The target is a dinitrogenase iron-molybdenum cofactor biosynthesis protein from Bacteroidales, possibly a single domain of it.

Target sequence: MKVAITSSGKELTSLPDKRFGRCNYFVIYDTENDSVEVVDNPNRDHNEGAGPAAVQLIASKGAGKIITGHLGDKAATVAKRLGMEMTPLDDNQRSVEEVIQMIRQNN

Starting minibinder sequence: SLSKEEVKKIMREAFKAYGFPPSLTKELTSFDQPPYPEDDEDFEYVAEELKKRGFKEELEKLPEAFKKAAEAFEAARAAQ

Folding the sequences together gives this model.
């Protein structure tokens, strides 16, 4: 399964981004291959609808799960319609790398 | 569409008009991406942050602040 994690930067040492639709990057972690892809988020500058557009973007990358700080109601509706799992981050002190390590340890 | 800096100015002015403290106003408008006044996810995010931090009076006024900002945003876009 591919998991999309919001990131404030390109480096895995970056903190997750607190916002979903306007995050700087998505980190796509493949739990089957233990591989990562860093994806630029072109939707972050949209006047409106950034969240739903971002869901479509990560779905196009094959993500089946979202890990983010905040996920808006419209974005959540689109994600649910696509059958995606959604997990909020309740701790923004862990890096994206540490989040990936937690996913590995629970598999 | 409006630039990031124009949106920051609009949001800063709206928050000030509705009595948000200067330090809170600065923080809410200093993100890499400002809260866009017509984006409901941005409203939801700001509202949740105010609730978590105990800014009850500001949370109460947030809908009117965003509505004021959206009016300014439309006016600025129409002038382009």
């Amino acid at each position: 399964m591919k998991v999309a994690i919001t990131s404030s930067g390109k480096e895995l040492t970056s903190l997750p981004d607190k916002r979903f639709g306007r995050c700087n990057y998505f980190v796509i972690y493949d739990t089957e291959n233990d591989s990562v892809e860093v994806v630029d988020n072109p939707n972050r500058d949209h006047n409106e609808g950034a969240g739903p557009a971002a869901v479509q973007l990560i779905a196009s990358k094959g993500a089946g799960k979202i890990i983010t700080g905040h996920l808006g109601d419209k974005a959540a509706t689109v994600a649910k319609r696509l059958g995606m799992e959604m997990t909020p981050l309740d701790d923004n002190q862990r890096s994206v790398e540490e989040v990936i390590q937690m996913i590995r340890q629970n598999n | 569409s409006l630039s990031k800096e124009e949106v920051k100015k609009i949001m800063r002015e709206a928050f000030k008009a509705y009595g948000f403290p200067p330090s809170l106003t600065k923080e809410l408008t200093s993100f890499d991406q400002p809260p866009y006044p017509e984006d409901d996810e941005d409203f939801e995010y700001v509202a949740e942050e105010l609730k978590k931090r105990g800014f009850k009076e500001e949370l109460e006024k947030l809908p009117e602040a965003f509505k004021k900002a959206a009016e300014a945003f439309e006016a600025a876009r129409a002038a382009q």

Binding was never measured; all structures and outcomes here are computed predictions.

## Variant 1: Asp40Trp

The binder's Asp40, in helix 3, lies against the target's Lys74 and forms a salt bridge with it. Is the Asp40Trp variant a stronger binder than the starting design, which is the first baseline?

Prediction: No, much weaker. The variant has no reliable docked position. Tryptophan cannot pair with the lysine's positive charge, and its bulk may also be hard to accommodate.

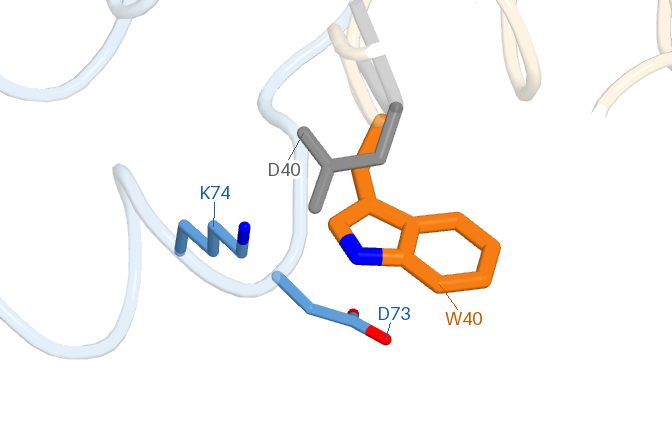
Asp40Trp near the target's Asp73 and Lys74, with the old side chain in gray, the new one in orange and target residues in blue. Here and below, any dashes link polar atoms that lie close in one sampled model; the text follows the consensus of the predictions, so the two can differ.

## Variant 2: Glu41Lys + Glu44Leu

Both positions are in the binder's helix 3. Glu41 hydrogen-bonds to the backbone of the target's Gly51 and Gly72. Glu44 rests against the target's Asp73 and bonds to its backbone, despite their shared charge. If this variant were made, would it lose grip on the target?

Prediction: Yes, its grip would loosen greatly, leaving its placement uncertain. Carboxylates accept hydrogen bonds from backbone NH groups, which neither a lysine nor a leucine side chain can do. Either substitution could be responsible.

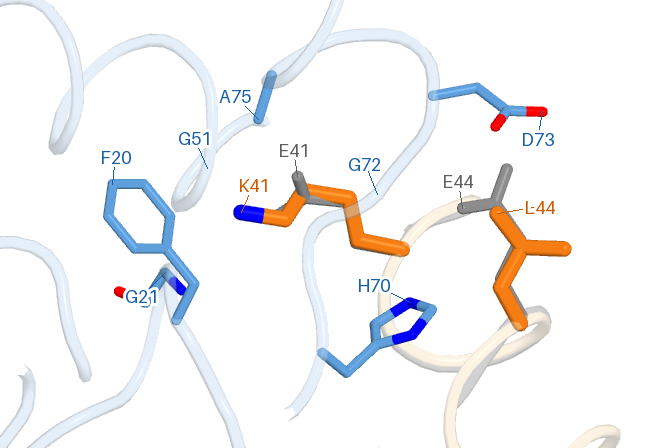
Glu41Lys + Glu44Leu laid onto the baseline's pose, near the target's Gly51, Gly72 and Asp73.

## Variant 3: Gln33Trp + Glu41Met

The binder's loop residue Gln33 makes a backbone hydrogen bond with the target's Arg19 and leans on its Arg22 and Arg44. Glu41 holds the backbone of the target's Gly51 and Gly72. Is this variant a gain or a loss for binding?

Prediction: Seemingly a large loss, with no convincing complex. Methionine has roughly glutamate's reach but lacks its hydrogen-bonding oxygens, and tryptophan may crowd the arginines. Their effects cannot be separated.

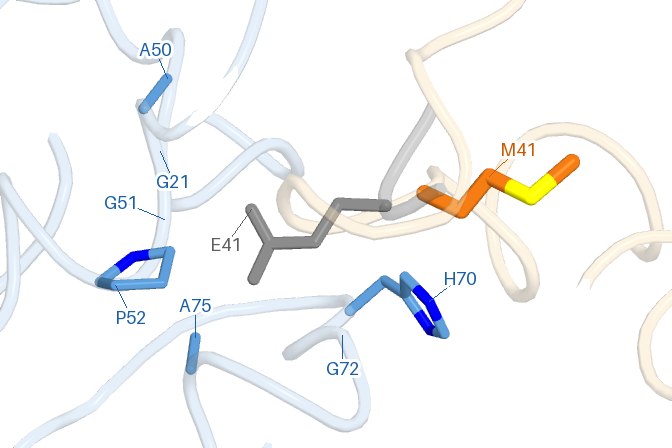
Glu41Met near the target's Gly21, Gly51 and Gly72.

## Variant 4: Glu41His + Asp42Gln

Next to the backbone-binding Glu41, the binder's Asp42 forms salt bridges with the target's Arg19 and Arg22. Does Glu41His + Asp42Gln weaken or strengthen the binder's grip?

Prediction: It weakens it sharply, and the binder finds no dependable position. Both replacements are polar, but together they remove the negative charges facing backbone amides and arginines. Polarity alone is probably insufficient here.

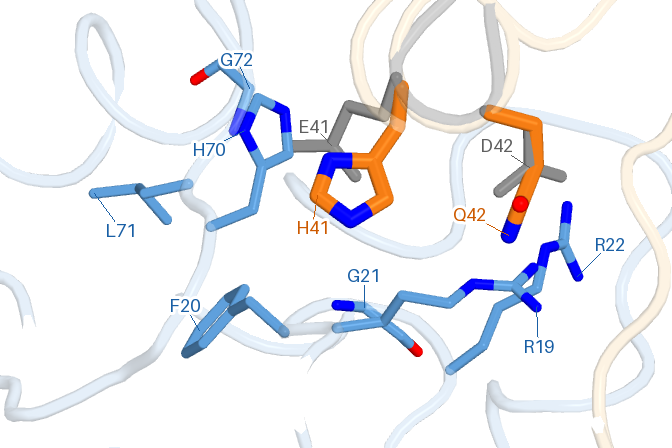
Glu41His + Asp42Gln laid onto the baseline's pose, near the target's Arg19, Arg22 and Gly72.

## Variant 5: Tyr36Asp + Asp42Leu

Tyr36, in the binder's loop, sits against the target's Arg22 and Asn47, while Asp42 pairs with the target's Arg19 and Arg22. How do these substitutions alter the way the binder recognises the target?

Prediction: Recognition worsens greatly, and no trustworthy arrangement emerges. The target's Arg22 stands to lose both an aromatic neighbour and its charge partner at position 42. An aspartate at 36 apparently cannot compensate.

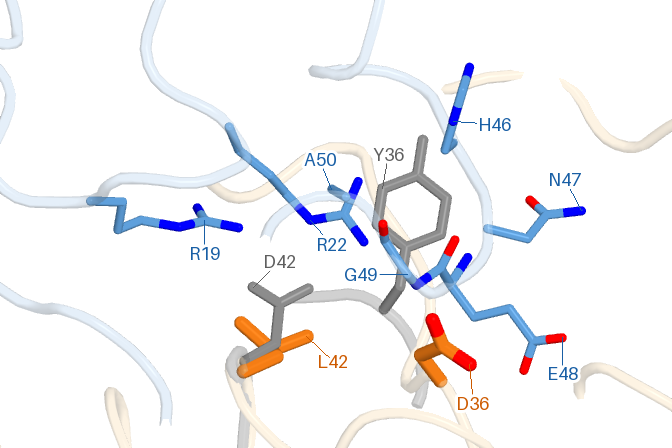
Tyr36Asp + Asp42Leu laid onto the baseline's pose, near the target's Arg19, Arg22 and Asn47.

## Variant 6: Pro34His + Asp39Gly

In the binder's loop, Pro34 only grazes the target's Arg19. Asp39 forms a salt bridge with the target's Arg22, rests on its Glu48 and bonds to its Gly49 backbone. Is this variant a stronger binder than the baseline?

Prediction: No, weaker. His34 remains marginal, and Gly39 trades the aspartate's contacts for a backbone-to-backbone hydrogen bond with the target's Asn47. The binder's Gln33 gains a bond to the target's Asp17 but leaves its Arg44. The missing salt bridge is a plausible cause, though removing proline may also loosen the loop.

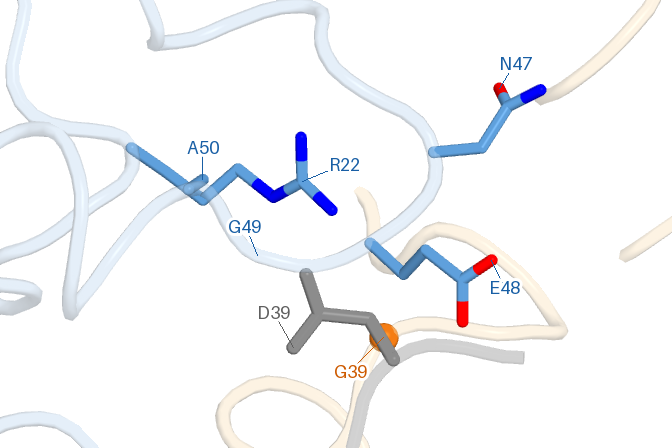
Asp39Gly near the target's Arg22, Asn47, Glu48 and Gly49.

## Variant 7: Tyr36Ile

The binder's Tyr36 lays its ring against the target's Arg22 and Asn47. If the Tyr36Ile variant were made, would it lose grip on the target?

Prediction: Yes, its grip would loosen drastically, with no well-defined binding mode. This single substitution suggests that hydrophobicity is not enough. A broad aromatic face probably suits the flat ends of arginine and asparagine better than a short, branched chain does.

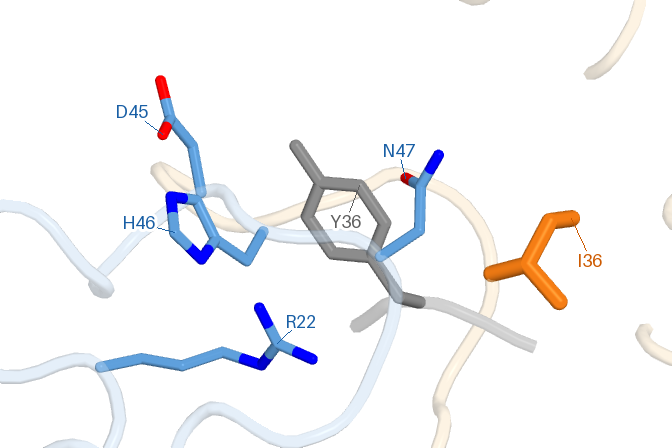
Tyr36Ile near the target's Arg22, Asp45 and Asn47.

## Variant 8: Glu38Leu

The binder's loop residue Glu38 sits close to the target's Glu48, which is also negatively charged. Is Glu38Leu a gain or a loss for binding?

Prediction: Seemingly a gain, and it becomes the baseline. Leu38 only brushes the target's Asn47 and Glu48, so relief of charge repulsion is a likelier explanation than new packing. The binder's Glu41 also shifts a hydrogen bond from the target's Gly72 backbone to that of Lys74.

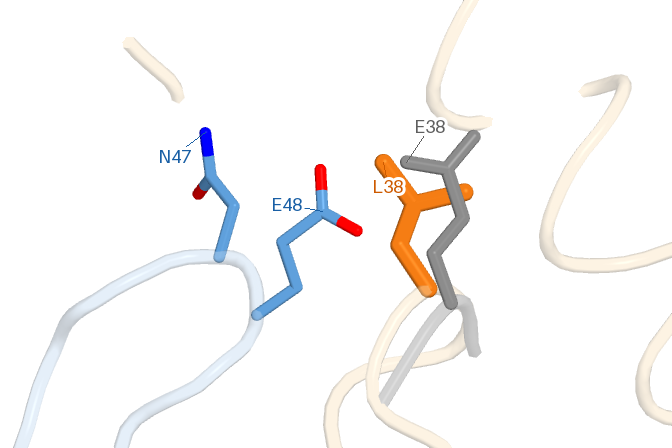
Glu38Leu near the target's Asn47 and Glu48.

## Variant 9: Pro35Asp + Tyr36Asp

The binder's loop residue Pro35 has little contact with the target, just skimming Arg19. Tyr36 now rests against the target's Arg22, Asp45 and Asn47. Does this pair of substitutions weaken or strengthen the grip?

Prediction: It weakens it severely, and the docking becomes unreliable. As with isoleucine, the ring at 36 is gone, and an aspartate there could also repel the target's Asp45. The contribution of Pro35Asp is unknown.

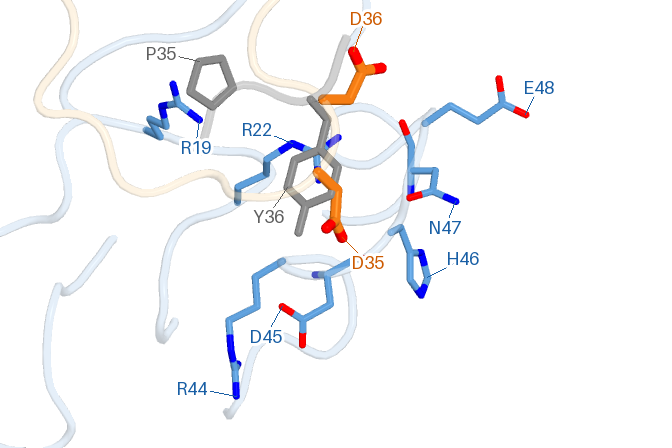
Pro35Asp + Tyr36Asp near the target's Arg19, Arg22, Asp45 and Asn47.

## Variant 10: Phe31His + Pro35Gly

Both binder loop residues lie at the fringe of the interface, Phe31 near the target's Lys18 and Arg19, and Pro35 near Arg19. How does this variant alter recognition?

Prediction: Recognition deteriorates badly, with no credible placement. Such light contacts do not explain the result. Exchanging rigid proline for flexible glycine may unsettle the loop that presents the binder's Gln33 and Tyr36.

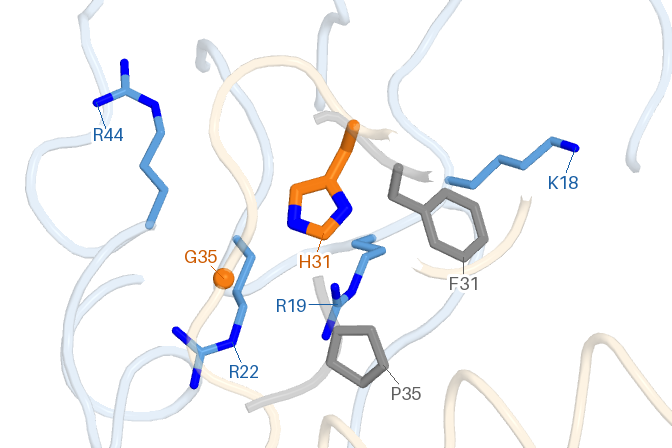
Phe31His + Pro35Gly near the target's Lys18, Arg19 and Arg22.

## Variant 11: Phe31His + Pro35Leu

The same binder residues are replaced, Phe31 beside the target's Lys18 and Arg19, and Pro35 beside Arg19. Is this variant a stronger binder than the baseline?

Prediction: Yes, stronger, and both substitutions are carried forward. The new side chains remain peripheral. The binder's Gln33 gains a hydrogen bond to the target's Asn24, while Glu41 loses its bond to the target's Lys74 backbone.

Only position 35 differs from the previous variant, so leucine is clearly preferred to glycine, perhaps because it better supports the loop's shape. Whether His31 itself helps is unresolved.

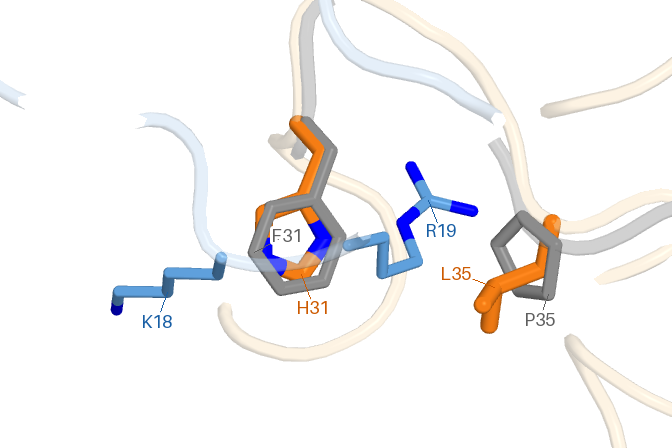
Phe31His + Pro35Leu near the target's Lys18 and Arg19.

## Variant 12: Glu44Asp

The binder's Glu44 lies against the target's similarly charged Asp73 and hydrogen-bonds to its backbone. If the Glu44Asp variant were made, would it lose grip?

Prediction: Yes, its grip would loosen. Asp44 stays near the target's negative charge but loses both the hydrogen bond and the packing. Being one carbon shorter, it probably cannot reach the backbone. A new contact between the binder's Glu48 and the target's His70 does not make up the difference.

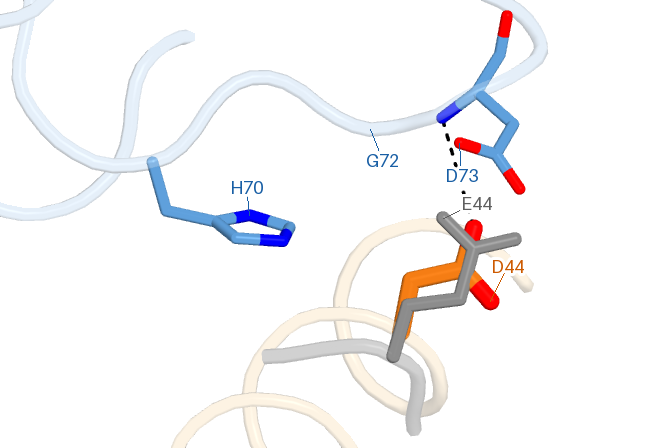
Glu44Asp near the target's His70, Gly72 and Asp73.

## Variant 13: Leu35Trp

The binder's Leu35 makes only glancing contact with the target's Arg19. Is Leu35Trp a gain or a loss for binding?

Prediction: Seemingly a heavy loss, leaving the complex ill-defined. Direct contacts offer little explanation. With proline and leucine accommodated but glycine and tryptophan disfavored, this loop position may need a medium-sized nonpolar residue.

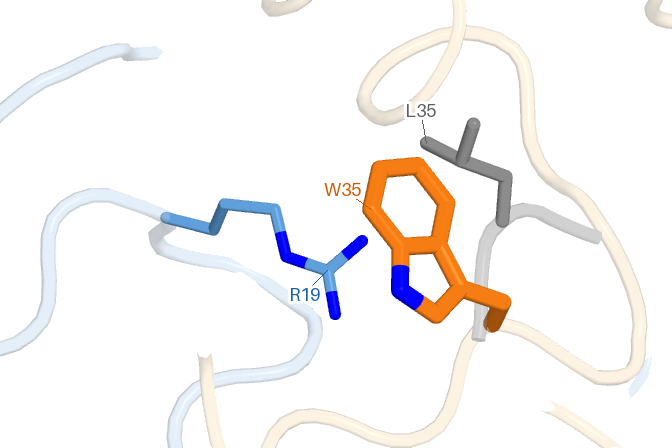
Leu35Trp near the target's Arg19.

## Variant 14: Asp39Lys + Glu44Arg

The binder's Asp39 pairs with the target's Arg22 and touches its Glu48, while Glu44 bonds to the target's Asp73 backbone. Does reversing both charges weaken or strengthen the grip?

Prediction: It weakens it greatly, and no reliable pose remains. Although both positions have acidic target neighbours, Lys39 would face the positive Arg22, and Arg44 in the binder could not accept the backbone hydrogen bond. Those penalties plausibly outweigh any new attraction, though neither is isolated.

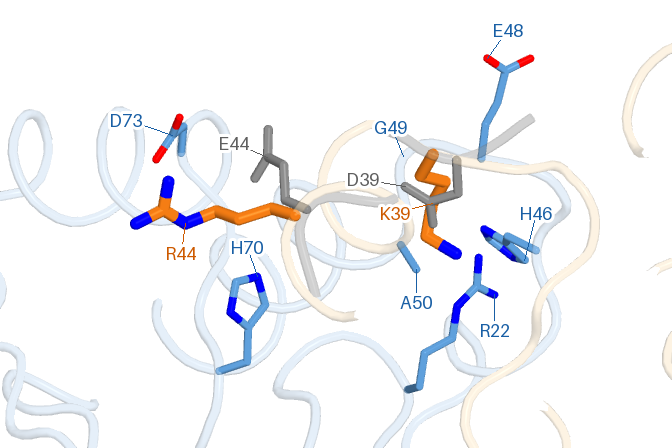
Asp39Lys + Glu44Arg laid onto the baseline's pose, near the target's Arg22, Glu48 and Asp73.

## Variant 15: Tyr45Arg

Tyr45, in the binder's helix 3, nestles against the target's Arg19 and His70. How does Tyr45Arg alter recognition?

Prediction: Recognition worsens. The new arginine hardly meets either residue, probably because it lacks the aromatic ring and shares Arg19's charge. The binder's Gln33 and Pro34 lose their backbone bonds with the target's Arg19, and Gln33 also releases Asn24.

New contacts do not compensate: the binder's Lys4 forms a salt bridge with the target's Asp45, Gln33 bonds to the target's Arg44 backbone, and Leu38 settles against the target's Glu48.

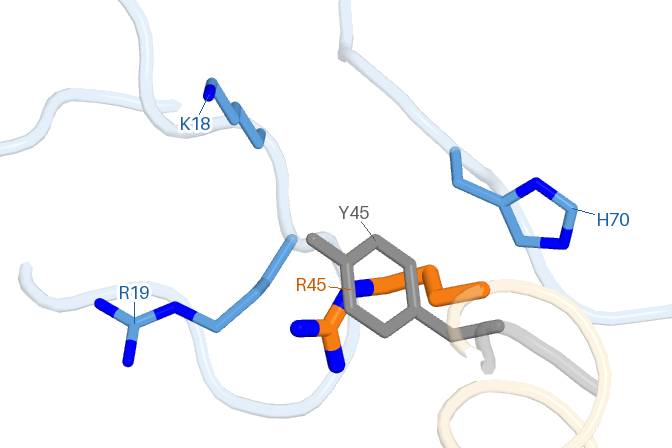
Tyr45Arg near the target's Lys18, Arg19 and His70.

## Variant 16: His31Tyr + Asp32Glu

In the binder's loop, His31 lightly touches the target's Lys18 and Arg19, and Asp32 scarcely reaches its Asn24. Is this variant a stronger binder than the baseline?

Prediction: Yes, stronger, making it the new baseline. Glu32 hydrogen-bonds to the target's Asn24, plausibly thanks to its extra length, while Tyr31 only grazes Arg19. The binder's Leu38 now rests on the target's Glu48, and Glu41 gains a bond to the target's Gly21 backbone. Neither substitution can be credited alone.

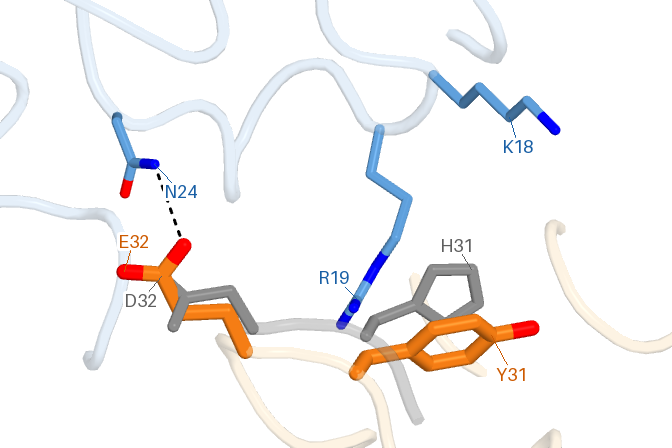
His31Tyr + Asp32Glu near the target's Lys18, Arg19 and Asn24.

## Variant 17: Glu41Asn + Glu44Arg

The binder's Glu41 now bonds to the backbone of the target's Gly21 and Gly72, and Glu44 to that of Asp73. If this variant were made, would it lose grip?

Prediction: Yes, its grip would loosen greatly, with no dependable docking. Asparagine is shorter than glutamate and uncharged, while arginine donates hydrogen bonds instead of accepting them. Both backbone attachments are probably compromised.

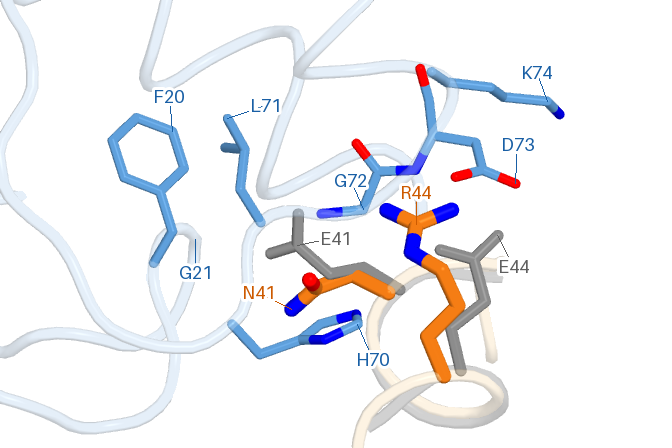
Glu41Asn + Glu44Arg laid onto the baseline's pose, near the target's Gly21, Gly72 and Asp73.

## The resulting design

The best design is variant 16, which differs from the start by Phe31Tyr + Asp32Glu + Pro35Leu + Glu38Leu. It is predicted to bind far better than the starting design, and its interface is modelled with confidence.

Final sequence: SLSKEEVKKIMREAFKAYGFPPSLTKELTSYEQPLYPLDDEDFEYVAEELKKRGFKEELEKLPEAFKKAAEAFEAARAAQ

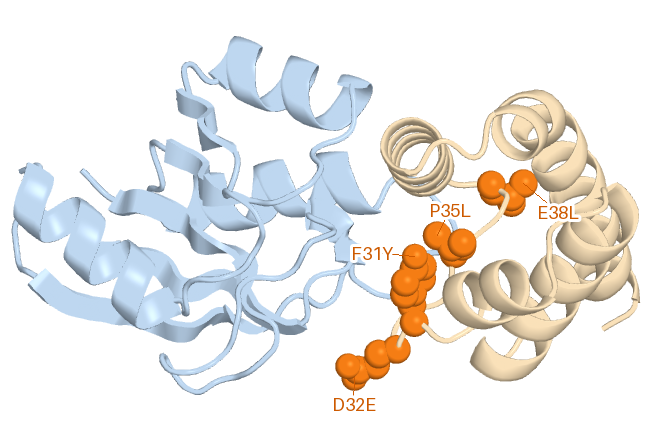
The whole final complex, with the target in pale blue, the binder in pale orange and side chains that differ from the start as orange spheres.

## What the target wants

The predictions favor an acidic stretch at binder positions 39 to 42. Asp39 and Asp42 meet the target's Arg22, Asp42 also meets Arg19, and Asp40 pairs with Lys74. Glutamates at binder positions 41 and 44 reach the target's backbone at Gly21, Gly72 and Asp73, and at 44 even aspartate appears too short. Positions 39, 41 and 42 were changed only alongside others, so their individual importance is less certain.

Aromatic rings are favored at binder position 36, against the target's Arg22, Asp45 and Asn47, and at 45, against its Arg19 and His70. In the binder's loop, Glu32 and Gln33 bond to the target's Asn24, and the backbone at 33 and 34 holds Arg19. Leucine suits position 35, and also 38, where it replaces an acid beside the target's Glu48.

The predictions argue against removing or reversing the charges that make salt bridges or backbone bonds, replacing Tyr36 or Tyr45 with non-aromatic residues, and putting glycine or tryptophan at 35. An acid near a target acid appears worth keeping when it also makes a hydrogen bond, as at 44, and worth replacing when it offers only repulsion, as at 38.